# Fitting a minibinder to a strand edge on a VOC family protein

The edge of a β-sheet poses a mixed chemical problem. Its backbone offers hydrogen bonds to a correctly aligned partner, while the side chains beside it can alternate between greasy and charged. The target here, a VOC family protein, presented such an edge, with valine and isoleucine lying close to glutamate and arginine. All structures and binding effects below are computed predictions, not measurements, and may be mistaken.

Target sequence: MIGLGNNVHVFAKPHRREAMRHLFEDLLQCGPVVTIEHPGMAEPMLIVRFPEGGSLSIEFTPDASDSEEPRLATWLELRTQEPITAIDALRSARIREVKHPGHPFYFMAPGGLVFTIVSATP

Starting minibinder, 88 residues: SLGGSGSDEERRRALEREARRIAAELRAMGYEVTGEPDADMANALDFLLDYARALAEKYVPTIRLEKSPRGRSSLVLKVTPAEEAARR

Predicted starting complex, target first:
């Protein structure tokens, strides 16, 4: 049997680190991120442990893809019991919304990765 | 509901106890943990416990728990290969 794990690893340019931290710690209120100082990486990595489960690890490297426009290769679903609160926080911070069919709200993270906010309750 | 409300303080104290328990468990596994855990760190510390178990065979992790005067919590895990740590 094959399953999808509950950790996603993404890459970003090093100059995006503080904007990524701000998005998850301050805007989305995920709690403090973990900084990983690993000798095989030139830049410290960030790990977001989501309160409702799952994790996102962010590796910072000059080789990362990066865009000021949404990168429509993938999008990641964030689940919350308070979707209106999360969406309002992102809108108040002027995070760029992405228009796309399917879900009512998509946004662009620093570097162009696309996320959606959905209710944790089916 | 407006009833039941001493529970917010009790919940924060429970989270602080959980954070301290996890920090103690990491220390019992042989990891160096500096600083004071707080309630805001509980979820990140729970993740760190699982992550540290995966690393234990090849790395010596140190964990720094910090809270700035402005209230920002910071958790830093530094991993050092066991070979390199022994040279110090």
């Amino acid at each position: 049997m094959i399953g999808l794990g509950n950790n996603v690893h993404v890459f970003a340019k090093p100059h995006r680190r503080e904007a990524m931290r701000h998005l998850f710690e301050d805007l989305l209120q995920c709690g403090p991120v973990v900084t990983i100082e690993h000798p095989g990486m030139a830049e410290p990595m960030l790990i977001v442990r989501f309160p409702e489960g799952g994790s996102l690890s962010i590796e910072f490297t000059p080789d990362a893809s990066d865009s000021e426009e949404p990168r429509l290769a993938t999008w990641l679903e964030l689940r919350t019991q308070e979707p209106i609160t999360a969406i309002d926080a992102l809108r108040s911070a002027r995070i760029r919304e992405v228009k796309h069919p399917g879900h009512p709200f998509y946004f662009m993270a620093p570097g162009g990765l696309v996320f959606t906010i959905v209710s944790a309750t089916p | 509901s407006l009833g039941g409300s001493g529970s917010d303080e009790e919940r924060r104290r429970a989270l602080e106890r959980e954070a301290r328990r996890i920090a103690a468990e990491l220390r019992a596994m042989g990891y160096e943990v500096t600083g004071e855990p707080d309630a805001d760190m509980a979820n990140a510390l729970d993740f760190l416990l699982d992550y540290a178990r995966a690393l234990a065979e090849k790395y010596v992790p140190t964990i720094r728990l910090e809270k700035s005067p402005r209230g920002r919590s910071s958790l830093v895990l530094k991993v050092t290969p066991a070979e390199e740590a022994a040279r110090r």

In the starting model, the binder's second strand paired with target T35 and E37, and its second helix lay against target V34, I47 and R49. Each variant was made from, and compared with, the best design so far, called the reference. Residues belong to the binder unless labelled as the target's.

## 1. N43F and L77I

N43, in the second helix, hydrogen-bonded to the backbone of target R49. L77, in the second strand, paired with target T35 and E37 and rested against target I36.

The variant came out behind in the prediction, and no reliable bound arrangement emerged. Phenylalanine cannot make asparagine's side-chain hydrogen bond, which may have mattered, but either substitution could have been responsible.

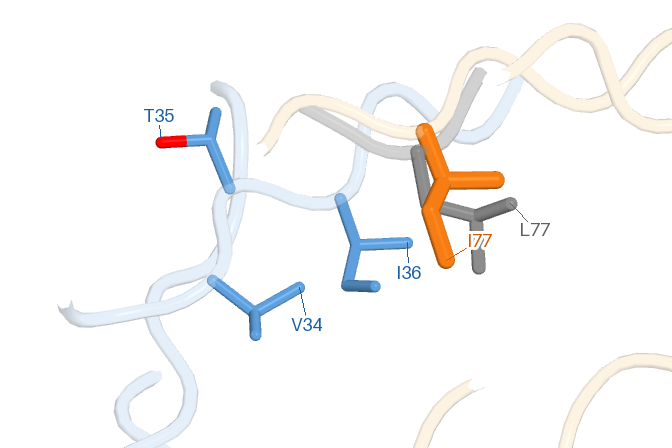
L77I beside target V34, T35 and I36, with the old side chain gray, the new one orange and target residues blue. Throughout, dashed lines are the polar contacts of just the one model drawn; the text goes by what most predictions agree on, which may be fewer bonds.

## 2. F47W, L75I and L77V

F47, in the second helix, touched target I47 and R49. Along the paired strand, L75 met target P32 and L77 met target I36.

Predicted affinity increased greatly, and this became the reference. W47 kept the old contacts and also reached target V34 and I36. I75 shifted to target V34, V77 preserved the pairing, and Y51 and Y59 gained target I36 and P39, respectively. The larger indole probably covered more hydrophobic surface, and β-branched residues generally suit strands, though the three effects were not separated.

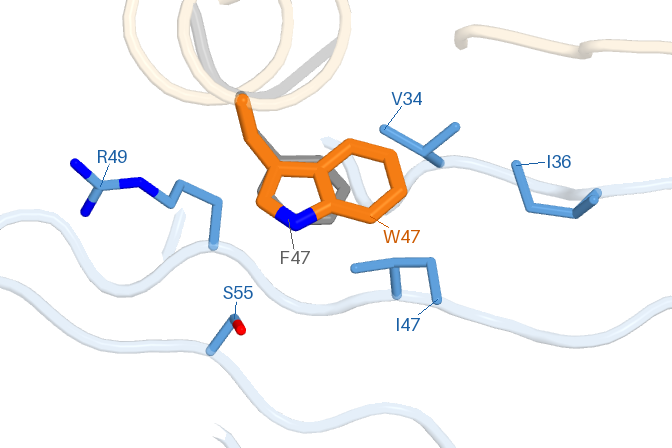
F47W with target V34, I36, I47 and R49.

## 3. M41F

M41, in the second helix, only grazed target P32. Phenylalanine here was predicted to weaken binding sharply.

The ring found no lasting target contact, and W47 lost touch with target V34. A rigid side chain in place of flexible methionine may have disturbed how the helix sat.

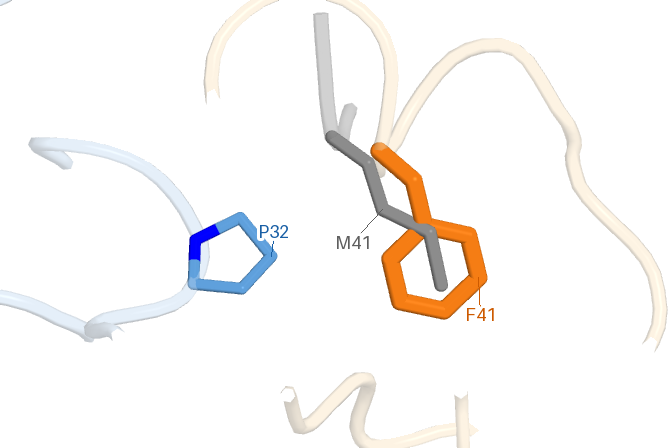
M41F near target P32.

## 4. A44V, V77L and K78D

A44, in the second helix, brushed target P32, V34 and R49. On the paired strand, V77 lay against target I36 and K78 against target E37.

This combination fell far behind in the prediction. V44 met target P32 and L77 kept the pairing, but D78 put a negative charge beside target E37. W47 lost target V34 and I36, and D46 lost its salt bridge to target R49. Charge repulsion and added bulk were both plausible causes.

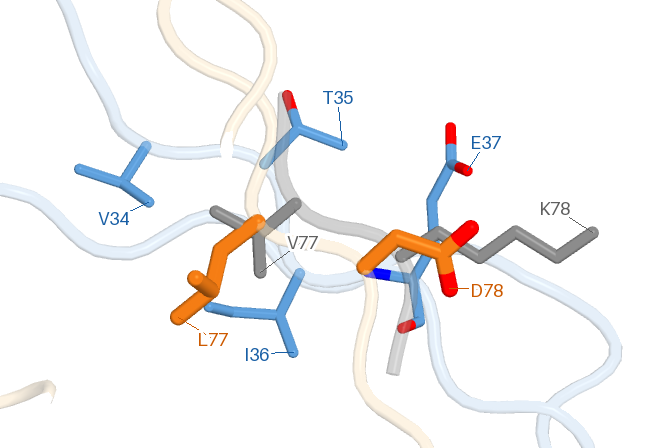
V77L and K78D along target V34, T35, I36 and E37.

## 5. S7D, W47F and L65P

Neither S7, in the first helix, nor L65, in the first strand, consistently touched the target. W47 spanned target V34, I36, I47 and R49.

Predicted affinity decreased steeply, and the binder could not be placed with confidence. Proline lacks a backbone NH and may have disrupted the strand, while the smaller ring at 47 could have added to the loss.

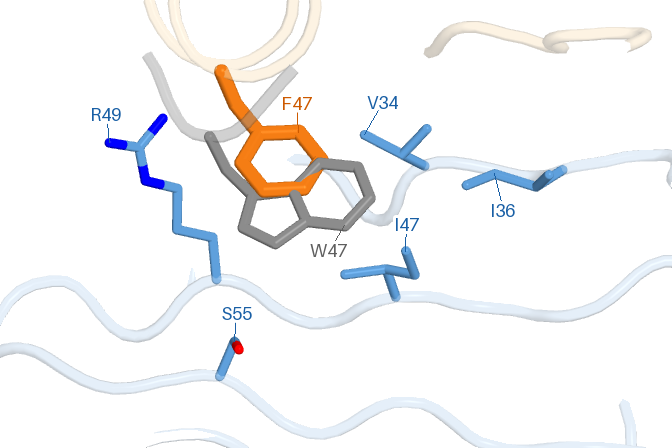
W47F with target V34, I36, I47 and R49.

## 6. Y51A, S74N and V77K

Y51, from the second helix, and V77, from the paired strand, both contacted target I36. S74, earlier in that strand, skimmed target P32.

Together the substitutions were predicted to weaken binding greatly, and they yielded no dependable complex. Removing an aromatic ring and bringing a charge to the same hydrophobic patch could each have been costly.

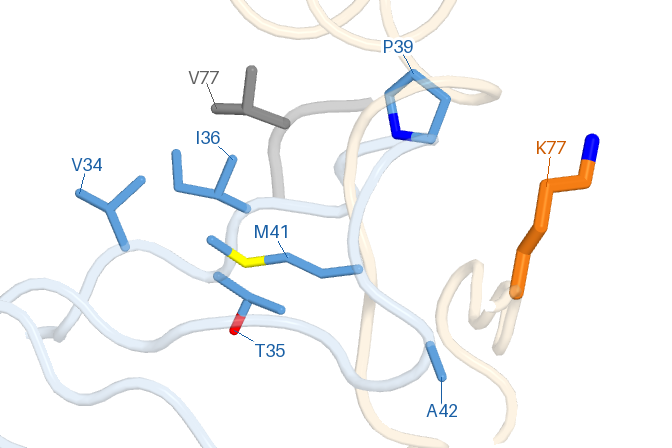
V77K, with the variant laid onto the earlier design's pose, near target V34, T35, I36 and P39.

## 7. Y59N

Y59, in the first strand, leaned on target loop residues H38 and P39. With asparagine in its place, predicted affinity decreased.

N59 made no persistent target contact, and V76 lost target E37. The short polar side chain was probably unable to cover the loop as the ring had.

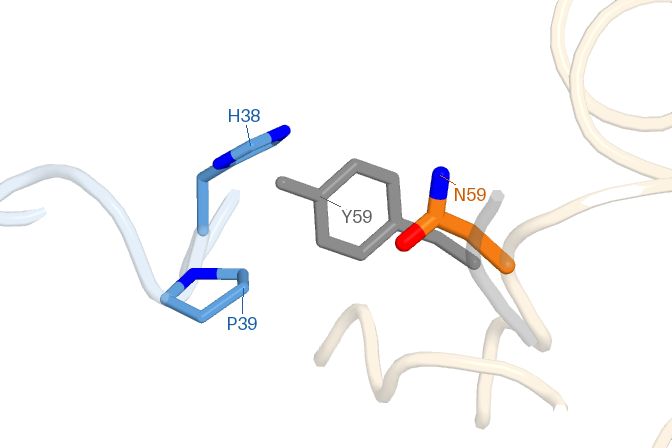
Y59N beside target H38 and P39.

## 8. P81W

P81, toward the end of the paired strand, rested on target P39. The tryptophan variant came out behind in the prediction.

W81 did not settle on the target. Y59 also lost target P39, and R72 lost a salt bridge to target D26, suggesting that the bulky ring unsettled contacts beyond its own.

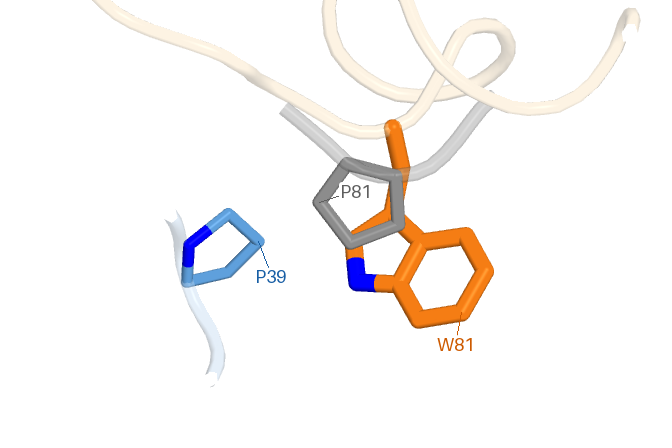
P81W near target P39.

## 9. A44T and Y59W

A44 lightly touched target P32, V34 and R49, while Y59 covered target H38 and P39. Predicted affinity was essentially unchanged, so the reference stayed.

Both new residues kept those contacts. W47 lost target V34 and I36 and the D46 salt bridge disappeared, but Y51 gained target I47 and R64 formed a salt bridge with target E37. Gains may have offset losses, and a different aromatic ring at 59 appeared acceptable.

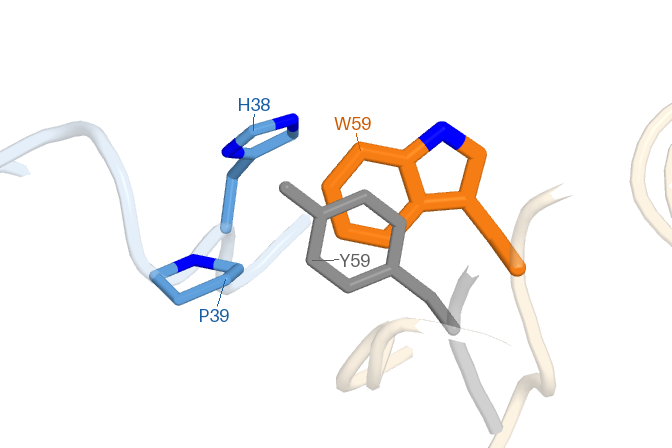
Y59W beside target H38 and P39.

## 10. W47Q and V79Y

W47 lay across target V34, I36, I47 and R49. V79, in the second strand, paired with target E37 and touched target H38.

The prediction put this variant far behind. Q47 retained only target R49. Y79 kept the pairing and added target I36, but Y51 lost that same residue and D46 lost its salt bridge. Polar glutamine was probably a poor replacement for the indole, although crowding by tyrosine could also have contributed.

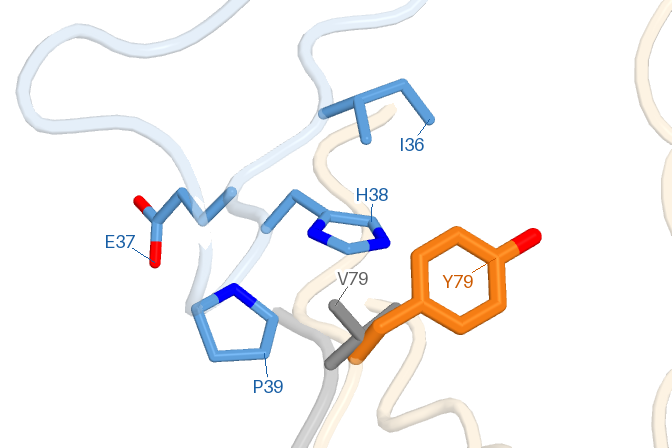
V79Y with target I36, E37, H38 and P39.

## 11. D40S

D40, early in the second helix, sat against target P32. Serine was predicted to strengthen binding, and it was carried into the new reference.

S40 still touched target P32, while R72 lost target D26 and K78 eased away from target E37. These contacts did not explain the gain. Possibly a small neutral residue was easier to place against proline than a strongly hydrated carboxylate.

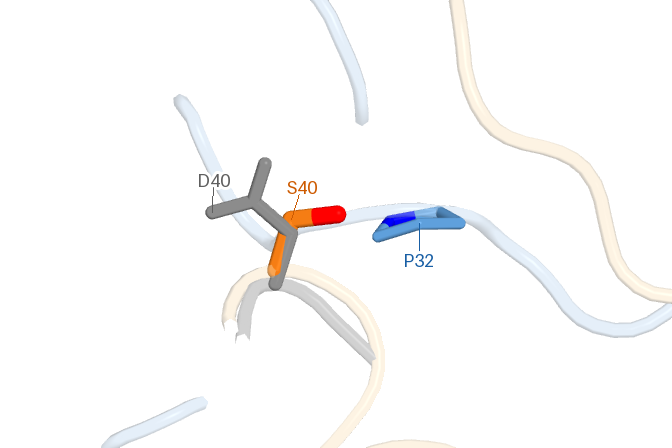
D40S next to target P32.

## 12. A44L and Y51F

Within the second helix, A44 had marginal contact with target P32, V34 and R49, and Y51 touched target I36. Replacing both brought a large decrease in predicted affinity.

L44 pressed against the residues alanine had only brushed, and F51 added target I47. However, W47 lost target V34 and I36, and the D46 salt bridge broke. Leucine may have wedged the helix outward, but variant 9 tolerated the same losses, so they were not a full explanation. The missing tyrosine hydroxyl could also have mattered.

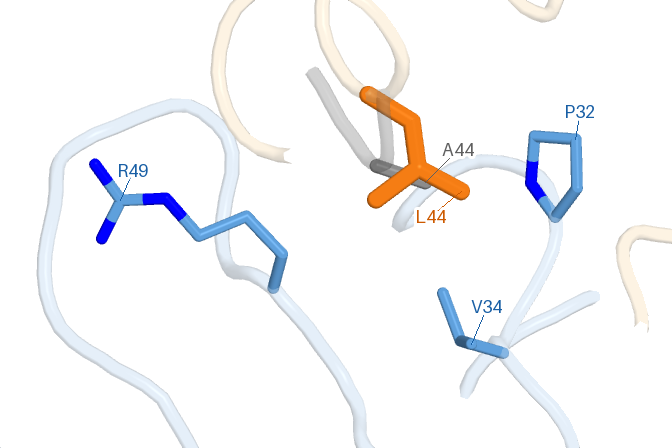
A44L among target P32, V34 and R49.

## 13. P81R

P81 still contacted target P39. Exchanging it for arginine left the variant about level in the prediction, and proline was kept.

R81 had no stable target partner, so the proline contact seemed dispensable. The setback with P81W was therefore more likely due to tryptophan's effects elsewhere.

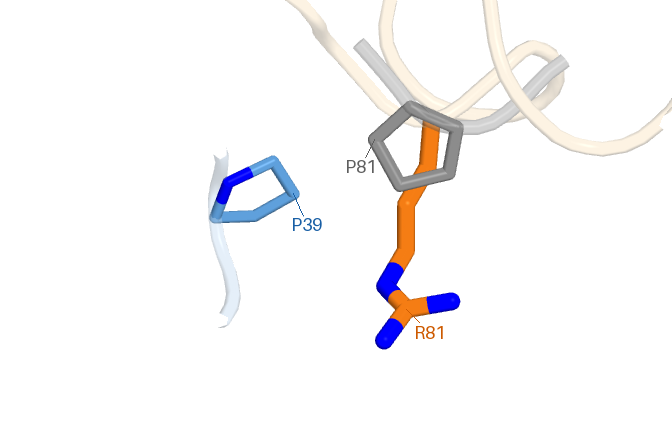
P81R near target P39.

## 14. W47F, V77L and K78R

W47 covered target V34, I36, I47 and R49, V77 touched target I36, and K78 now just reached target E37.

Binding was predicted to weaken substantially. R78 and R64 both formed salt bridges with target E37, and L77 stayed paired. Yet F47 reached only target I47 and R49, Y51 lost target I36, and Y59 and V79 lost target P39. The new charge pairs apparently could not compensate for thinner hydrophobic packing.

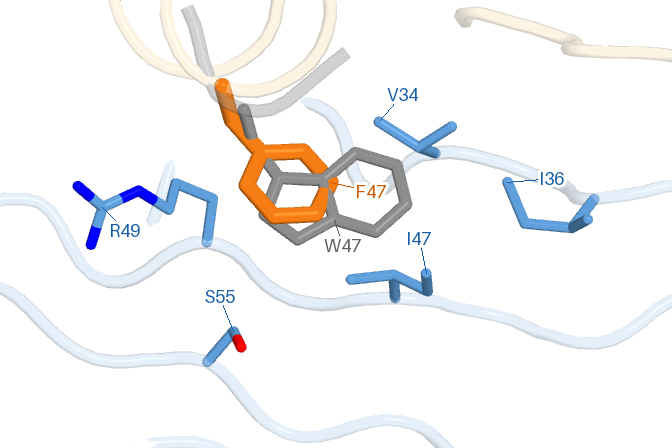
W47F shown with target V34, I36, I47, R49 and S55.

## 15. L48V and R70D

Neither L48, in the second helix, nor R70, in a loop, held a steady target contact in the reference. The variant came out ahead in the prediction and became the reference.

V48 now touched target V34 and K78 regained target E37, while D70 made no lasting contact. Valine may have fitted more neatly beside W47, although the loop's charge reversal could also have helped.

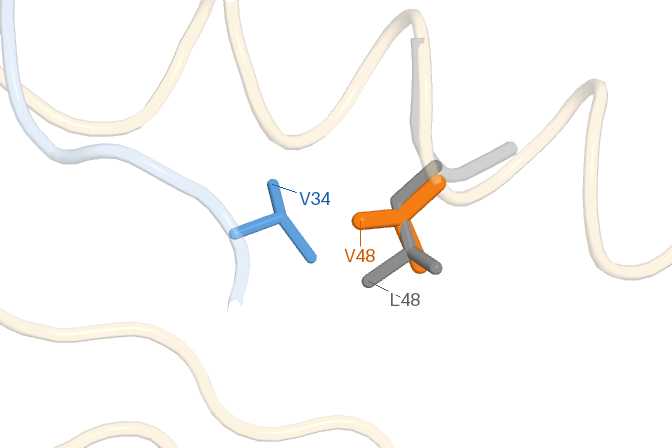
L48V beside target V34.

## 16. S73T and V77E

In the second strand, S73 touched target P32, and V77 lay against target I36 while pairing with target T35 and E37.

Predicted affinity decreased markedly. E77 kept valine's contacts, but T73 only grazed target P32, S40 lost it, and V76 lost target E37. N43 gained a hydrogen bond to the backbone of target F50. A likely cost was holding a carboxylate against hydrophobic target I36, though the effect of S73T was not isolated.

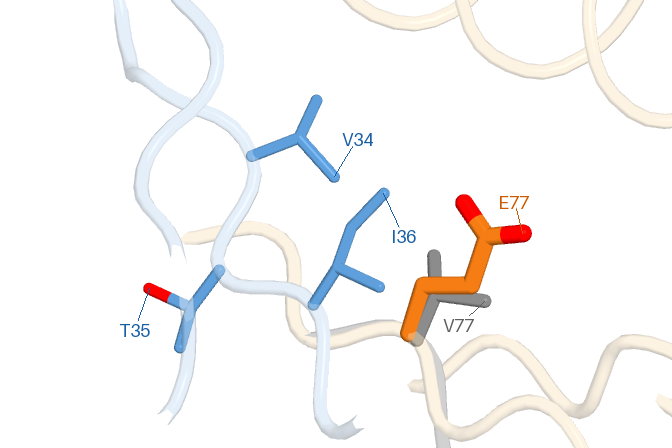
V77E along target V34, T35 and I36.

## What this target wants from a binder

Variant 15 was the best overall, far ahead of the start in the prediction. It carried D40S, F47W, L48V, R70D, L75I and L77V.

Final sequence: SLGGSGSDEERRRALEREARRIAAELRAMGYEVTGEPDASMANALDWVLDYARALAEKYVPTIRLEKSPDGRSSIVVKVTPAEEAARR

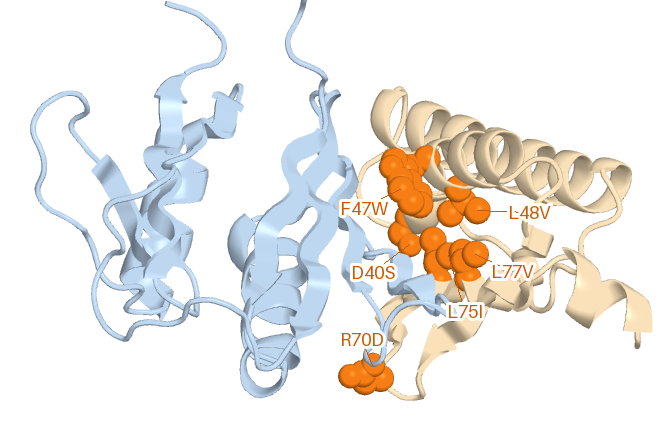
The final complex, with the target pale blue, the binder pale orange and side chains that differ from the start as orange spheres.

The predictions favored a strand paired with target T35 and E37 through positions 75, 77 and 79, each bearing isoleucine or valine. Beside it, they favored a helix with tryptophan at 47 spanning target V34, I36, I47 and R49, supported by V48, Y51 and a salt bridge from D46 to target R49. An aromatic ring at 59 suited target H38 and P39, and serine at 40 was preferred to aspartate beside target P32.

The predictions disfavored phenylalanine at 41, asparagine at 59 and tryptophan at 81, each tested alone. Combined substitutions also argued, less directly, against smaller side chains at 47, valine or leucine at 44, either charge at 77, aspartate at 78 and proline at 65. Overall, the models favored broad hydrophobic coverage beside the paired strand over extra salt bridges to target E37.